# Mutating a nanobody against a Rickettsia typhi nuclease

The target was the putative pre-16S rRNA nuclease of Rickettsia typhi, or possibly one domain of it.

Target sequence: MIIKNLQEFYRLLIPNEPLIAIDYGSKKIGVALSDQALAIAMPLNTITELNQRVIITSLLNIIEKYQVCGIVIGLPIDMSGGVTKQTNIVMKFADKLKQSVSLPIYLQDERLTTKSANNFLKSFGIKRKDRNNNDDAVAASMILEIVLNAIKRFNL

The binder was a nanobody (VHH) of 122 residues.

Starting sequence: EVQLVESGGGLVQPGGSLTLSCAASGSISKLRIMAWYRQAPGKKRELVAGISLKGLPNYMDSVKGRFTISRDNAKNSVYLQMNSLRAEDTAVYYCAASYLRVISEDLEYDYWGQGTLVTVSS

Predicted complex (target, then binder):
């Protein structure tokens, strides 16, 4: 089920099981994974397939392999708050993925994420790492980190 | 080994209500998916409702707002409350369970019940 409220999403999670984050792009799909304590987000890989059935199968394999308990999907909204073509593509993808899992899905608003992503990469000084080959997975990890930081506030 | 036994089926008038029960012979606390399927004569078996270990429900579109799935891990039971029943709800209803997190049309569930008949007729 797609969960609109982050506290509700958090209540549906299983302790000591990680989250997955998906940056669903038109050509590449970025994937990131949290640790089991929900403290750290790490890039996992990039899916370059165009066939949605193959994309979903690959994600289902990752979900079972890492015993994932919740799914975060970046939702690209116009900076004015409007729905775009890409917004609708992501929402349709989320609906199809929902039919294949018994896990909560949270749609994370991406409006400020691009600016945060650029600042994040600059603050780490990533110039000589394999950043270009993993940019989509890094974007997914930044989406996931936003959610992890918000969840940490529920425990305070 | 878990055995699933459905009950609560029967004959009901359109607009009526039934509660289906699925009793397990063992603990369901590790079964991540519990589900109700139905099969009408001459049709494919179809998912009606599923429920996660944490109680997250999922419904097919035609039953949303009319059917409610619930699970009670302490009683090793899963329920389907069916309200506002229609003729097209007539089918054999099956309880199913899986240890896996994913739902796929090609995925075989770990356990199936024998089914209980629901007939909606005047």

Numbering is sequential along each chain and follows no antibody scheme. All structures and binding outcomes were computed predictions, not measurements.

The site combined helices and loops of the target. The helices supplied R11, L12, L60, I63, E64 and K98 to S100, and the loops supplied M1, L13, I14, E17, Q67, V68 and V101 to P104. This surface mixed hydrophobic side chains with charged and polar groups.

Each step mutated the parent sequence, meaning the best design up to that point. The starting nanobody could not be placed on the target with confidence.

## Step 1: L56H+I103L

L56H+I103L on the binder sent predicted binding down against the parent sequence. A leucine in CDR2 became a more polar ring, and an isoleucine in CDR3 became its differently branched isomer. Neither design had a reliable pose, so contacts could not explain the decline. Both mutations were dropped.

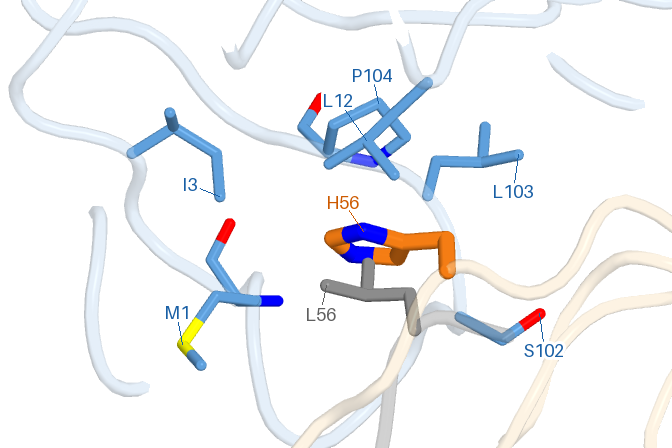
L56H is shown with target M1, I3, L12 and S102 to P104, the old side chain in gray, the new one in orange and target residues in blue. Here and below, any dashes link polar atoms that lie close in one sampled model; the text counts only contacts that most of the models share.

## Step 2: L31F+L56I+P57T

Swapping in L31F+L56I+P57T left the nanobody a weaker predicted binder. CDR1 gained an aromatic ring, while CDR2 traded a leucine and a rigid proline for two β-branched residues. The pose remained uncertain and offered no structural reason, and the starting sequence was kept.

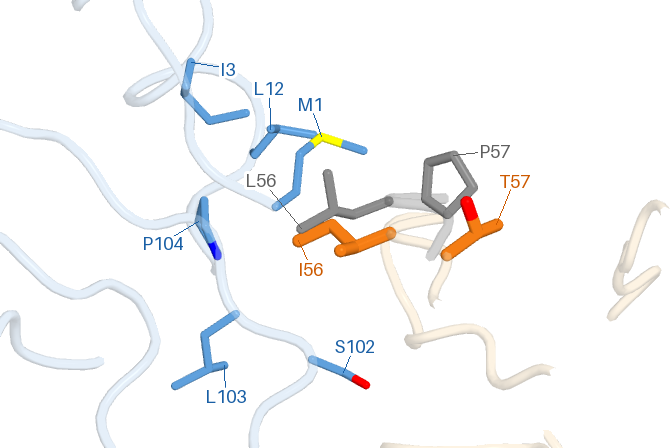
L56I and P57T are shown with target M1, I3, L12 and S102 to P104.

## Step 3: N58T+L100R

Predicted binding after N58T+L100R was better than that of the parent sequence. The complex now had a credible pose, in which binder R100 in CDR3 lay against target E64. Arginine is long and positively charged, and plausibly suited this acidic neighbour better than leucine had. Binder T58 in CDR2 made no consistent contact, but the two mutations were not tested apart. Both were carried forward.

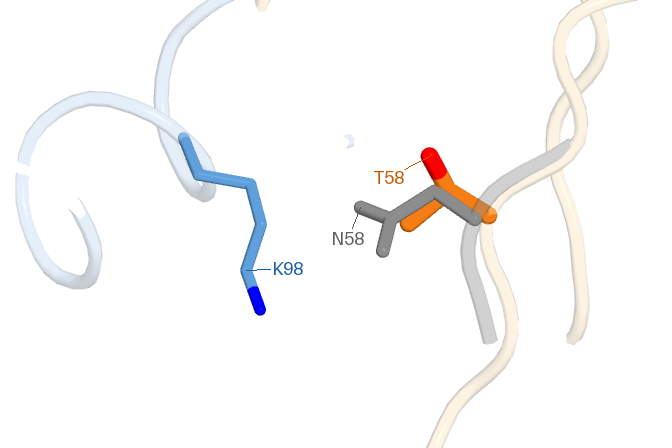
N58T is shown with target K98.

## Step 4: L31F+G55E+L56I+L107P

L31F+G55E+L56I+L107P on the binder left predicted binding roughly flat. Binder L56 had rested on a hydrophobic patch of target M1, L12, L103 and P104, and I56 covered much the same ground, exchanging target L12 for S102. Binder positions 31, 55 and 107 made no lasting contact before or after.

Binder S52, K54 and T58 gained hydrogen bonds, while binder R101 lost its hydrogen bonds to target S102 and its packing against target L103. These shifts may have cancelled out. The parent sequence stayed.

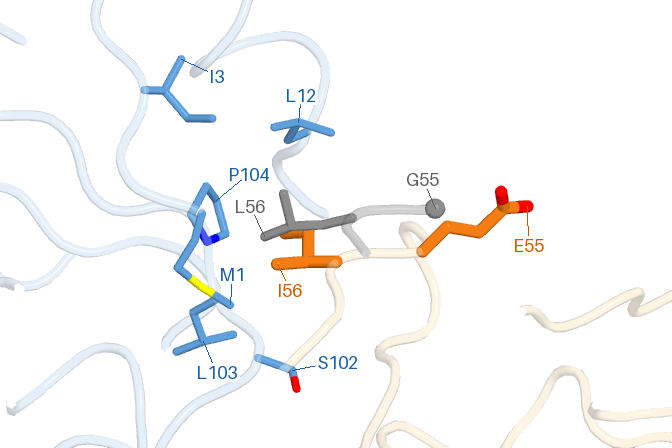
L56I and G55E are shown with target M1, I3, L12 and S102 to P104.

## Step 5: K54L+R100N

Swapping in K54L+R100N gave a weaker predicted binder. In the parent sequence, K54 in CDR2 had leaned on target L12 and I14, and R100 on target E64. The mutant had no dependable pose. Both mutations replaced a long, positive side chain with a shorter, neutral one, so lost reach or lost charge may have mattered. Neither was kept.

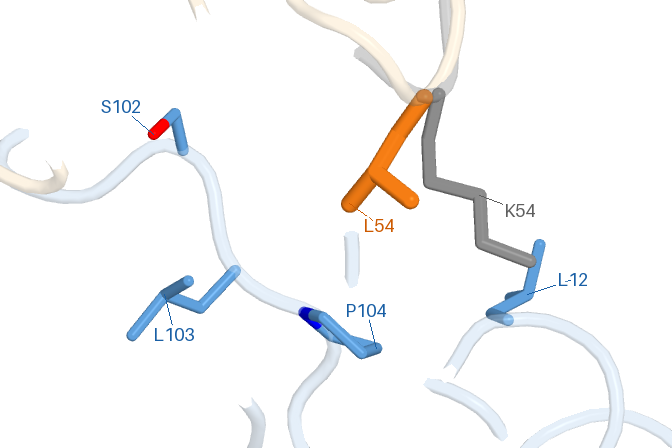
K54L is shown with target L12 and S102 to P104, with the old binder laid onto the new pose.

## Step 6: L56W+R101T

Predicted binding after L56W+R101T was far worse than that of the parent sequence. Binder R101 had been a hub in CDR3. It formed a salt bridge with target E17, packed against target I63, Q67 and L103, and hydrogen-bonded to the backbone of target V68, while its own backbone bonded to target E64 and S102.

Threonine was probably too short to replace that side chain, and tryptophan may also have crowded the patch beneath binder L56. The mutant could not be placed reliably and was discarded.

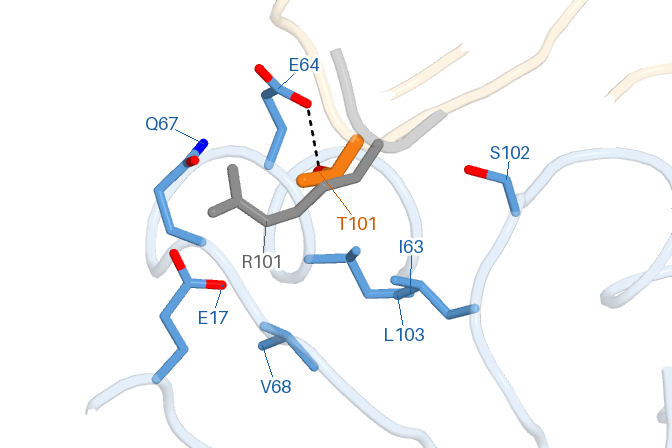
R101T is shown with target E17, I63, E64, Q67, V68, S102 and L103.

## Step 7: L56I+E108T

L56I+E108T on the binder kept predicted binding about level. Binder I56 retained all of leucine's partners and added target S102, suggesting that the patch accepted either isomer. As in step 4, binder R101 lost its hold on target S102 and L103. Position 108 in CDR3 had no stable partner as glutamate or threonine. The parent sequence was unchanged.

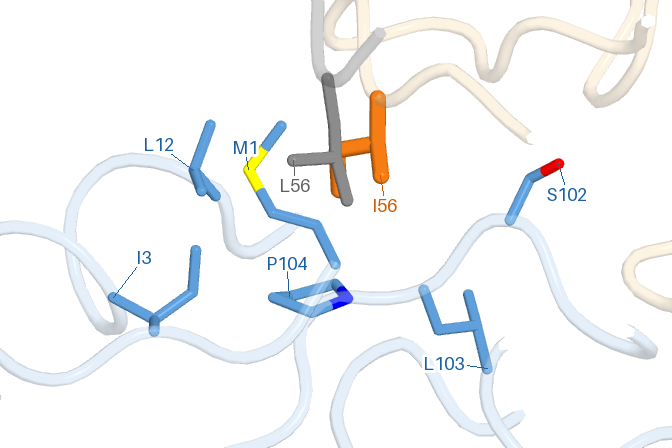
L56I is shown with target M1, I3, L12 and S102 to P104.

## Step 8: K54Y+V102N+I103Y

Swapping in K54Y+V102N+I103Y was predicted to weaken the binder. Binder V102 had touched target L60 and bonded through its backbone to target E64. Binder I103 had paired backbones with target S100 and lain against target V101 and S102.

The mutant lacked a trustworthy pose. A polar asparagine may have been a poor partner for target L60, or tyrosine a poor substitute for binder K54 beside target L12 and I14, but no single mutation could be blamed. The set was dropped.

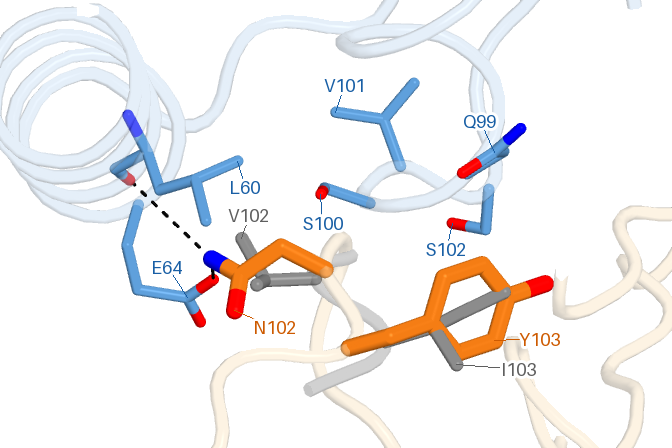
I103Y and V102N are shown with target L60, E64 and Q99 to S102.

## Step 9: L56I+I103L

Predicted binding after L56I+I103L was on par with that of the parent sequence. Binder I56 again covered the hydrophobic patch. Binder L103 kept the backbone hydrogen bond to target S100, while its packing moved from target V101 and S102 to S100 and V101. Binder K54 and R101 each gained and lost contacts. These isomer swaps seemed to rearrange the interface without improving it, and they were not adopted.

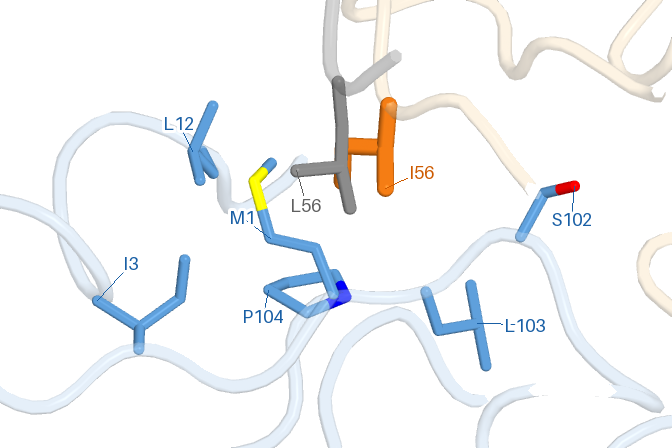
L56I is shown with target M1, I3, L12 and S102 to P104.

## Step 10: L56V+P57T+I103Y

L56V+P57T+I103Y on the binder sent predicted binding sharply up. The smaller V56 retained leucine's partners and added target S102. Binder T57 only grazed target M1, on which proline had rested. Binder Y103 preserved the backbone bond to target S100 and spanned target S100, V101 and S102 together.

Elsewhere, binder E105 formed a salt bridge with target R53, and binder K64 came near the like-charged target K98. The broad tyrosine ring and a CDR2 freed of proline may both have helped, although their shares were not separated. All three mutations were carried forward.

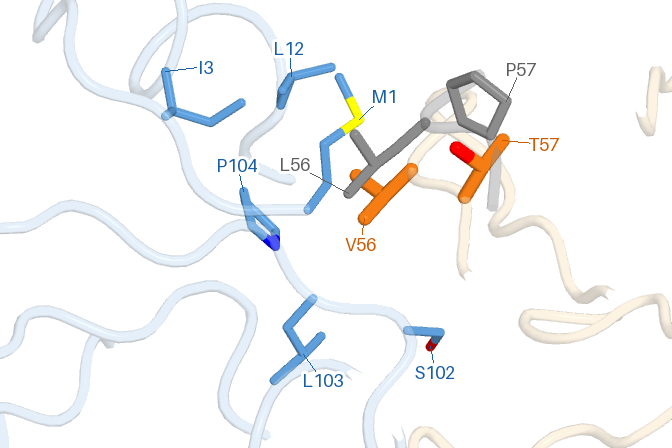
L56V and P57T are shown with target M1, I3, L12 and S102 to P104.

## Step 11: L31F+S98T+E105D

Swapping in L31F+S98T+E105D left a far weaker predicted binder. In CDR3, D105 failed to keep the salt bridge with target R53, perhaps because aspartate is one methylene shorter than glutamate. Binder positions 31 and 98 had no regular target contact in either form.

Binder R100 also lost its packing against target E64, and R101 against target I63 and L103, although binder T58 gained contacts. A wider shift of CDR3 may therefore have contributed. The mutations were rejected.

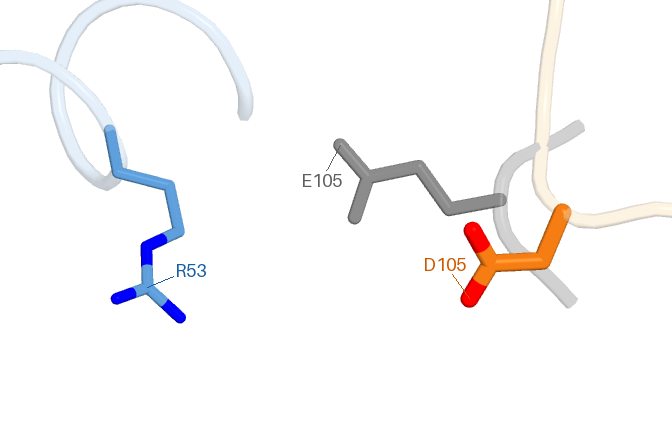
E105D is shown with target R53.

## Step 12: I33A+L53I+L107P+D110Y

Predicted binding after I33A+L53I+L107P+D110Y was slightly better than that of the parent sequence. In CDR1, A33 gave up most of isoleucine's contact with target S102. Position 53 in CDR2 still only brushed target I14, and positions 107 and 110 in CDR3 remained without firm partners.

The benefit may have been indirect. Binder T57 now paired backbones with target M1, binder T58 hydrogen-bonded to the backbone of target K98, and D61 in the binder's framework bonded to target Q99. All four mutations were kept.

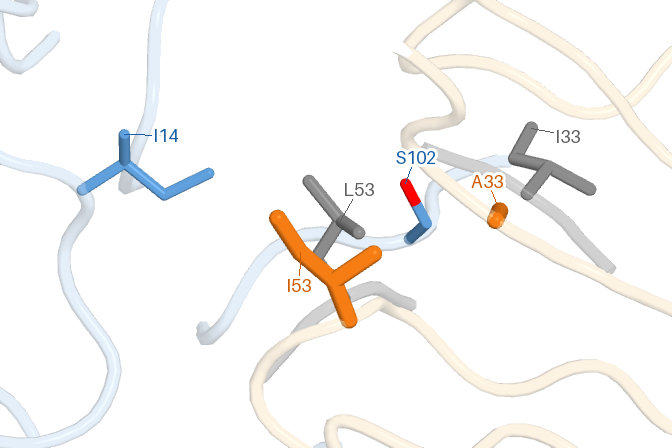
I33A and L53I are shown with target I14 and S102.

## Step 13: G55D+S104T

G55D+S104T on the binder left predicted binding essentially flat. Binder position 55 skimmed target M1 as either residue, and position 104 made no persistent contact, so both appeared peripheral. Binder T57 lost its backbone bond to target M1, while binder V56 gained packing there and R101 gained a hydrogen bond to target Q67. The parent sequence stayed.

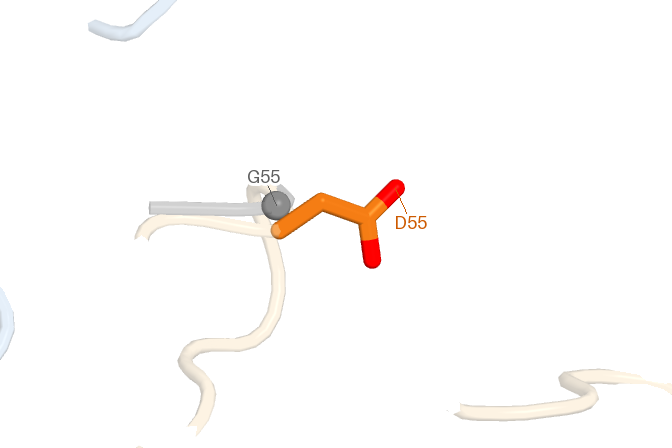
G55D is shown, with no target residue close enough to be drawn.

## Step 14: V56I+T57P+Y103I

Swapping in V56I+T57P+Y103I produced a much weaker predicted binder, with no reliable pose. Binder V56 had sat on the hydrophobic patch, T57 had paired with the backbone of target M1, and Y103 had covered target S100 to S102.

Proline restricts the backbone and lacks an amide hydrogen, which may have disturbed that pairing, and isoleucine offers less surface than tyrosine. The result supported the value of the step 10 mutations as a group, and they stayed in place.

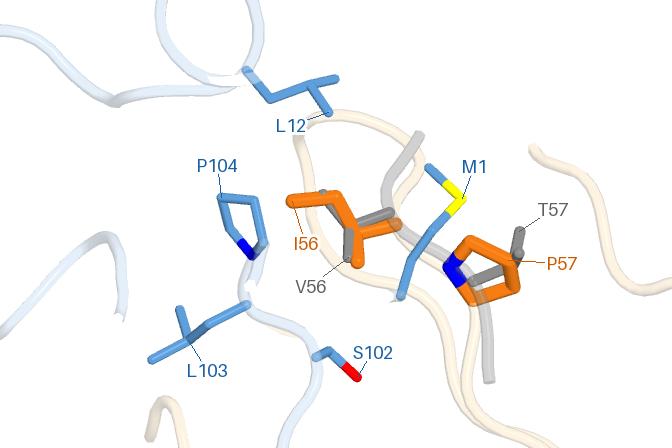
V56I and T57P are shown with target M1, L12 and S102 to P104.

## Step 15: G55D+Y103F

Predicted binding after G55D+Y103F was worse than that of the parent sequence. Binder F103 made the same contacts as tyrosine, and D55 hardly met target M1, so the local contacts did not explain the loss. Elsewhere, binder T57 lost its bond to target M1 and R101 its packing against target I63, while the gains included a salt bridge from binder D61 to target K96.

Since G55D had been tolerated in step 13, the missing tyrosine hydroxyl was the likelier cause, though it was not isolated. Both mutations were dropped.

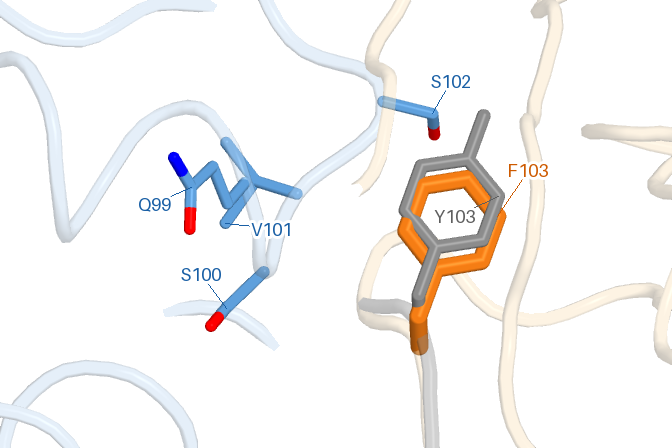
Y103F is shown with target Q99, S100, V101 and S102.

## Step 16: L31F+S104T

L31F+S104T on the binder moved predicted binding slightly up. Position 31 in CDR1 gained a ring and position 104 in CDR3 a methyl group. Neither engaged the target consistently before or after, so the contacts left this small gain unexplained. Both were carried forward.

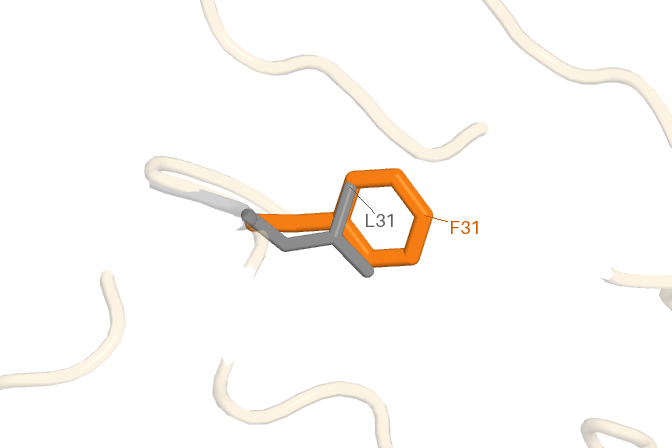
L31F is shown, with no target residue close enough to be drawn.

## Step 17: T58N+R100L+Y103I

Swapping in T58N+R100L+Y103I left the nanobody a far weaker predicted binder. These returns to the starting residues removed the threonine that bonded to the backbone of target K98, the arginine beside target E64 and the ring over target S100 to S102. The pose became uncertain, suggesting that at least one of them helped to hold it. The parent sequence was retained.

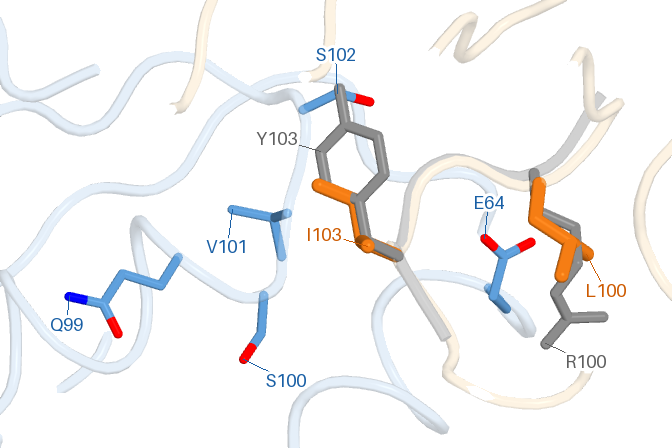
Y103I and R100L are shown with target E64 and Q99 to S102.

## The final design

The best design came from step 16 and carried L31F+I33A+L53I+L56V+P57T+N58T+L100R+I103Y+S104T+L107P+D110Y. Its interface was modelled with confidence, and its predicted binding was far better than that of the start.

Final sequence: EVQLVESGGGLVQPGGSLTLSCAASGSISKFRAMAWYRQAPGKKRELVAGISIKGVTTYMDSVKGRFTISRDNAKNSVYLQMNSLRAEDTAVYYCAASYRRVYTEDPEYYYWGQGTLVTVSS

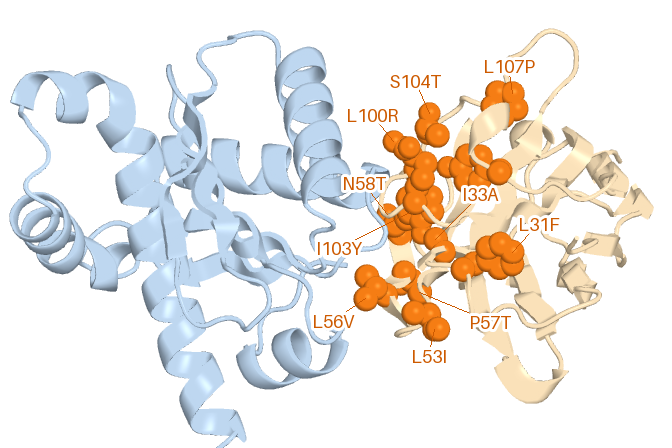
The whole final complex is shown with the target in pale blue, the binder in pale orange and the side chains that differ from the start as orange spheres.

## What the predictions favored

The predictions favored an interface centred on binder positions 100 to 103 in CDR3. This meant a long, positive arginine at 100 beside target E64, another at 101 reaching target E17, a small hydrophobic valine at 102 against target L60 and I63, and tyrosine at 103 along target S100 to S102. Backbone hydrogen bonds secured this stretch, and binder R32 in CDR1 also formed a salt bridge with target E17.

In CDR2, they favored a compact aliphatic residue at 56 on target L12, L103 and P104, with threonines at 57 and 58 bonding to the target backbone. The long side chain of binder K54 lay against target L12 and I14.

They disfavored combinations that shortened binder R100, R101 or E105, replaced K54, made position 102 polar, put a ring at 56, restored proline at 57 or removed tyrosine from 103. Because every step changed several residues, each of these preferences remained an inference.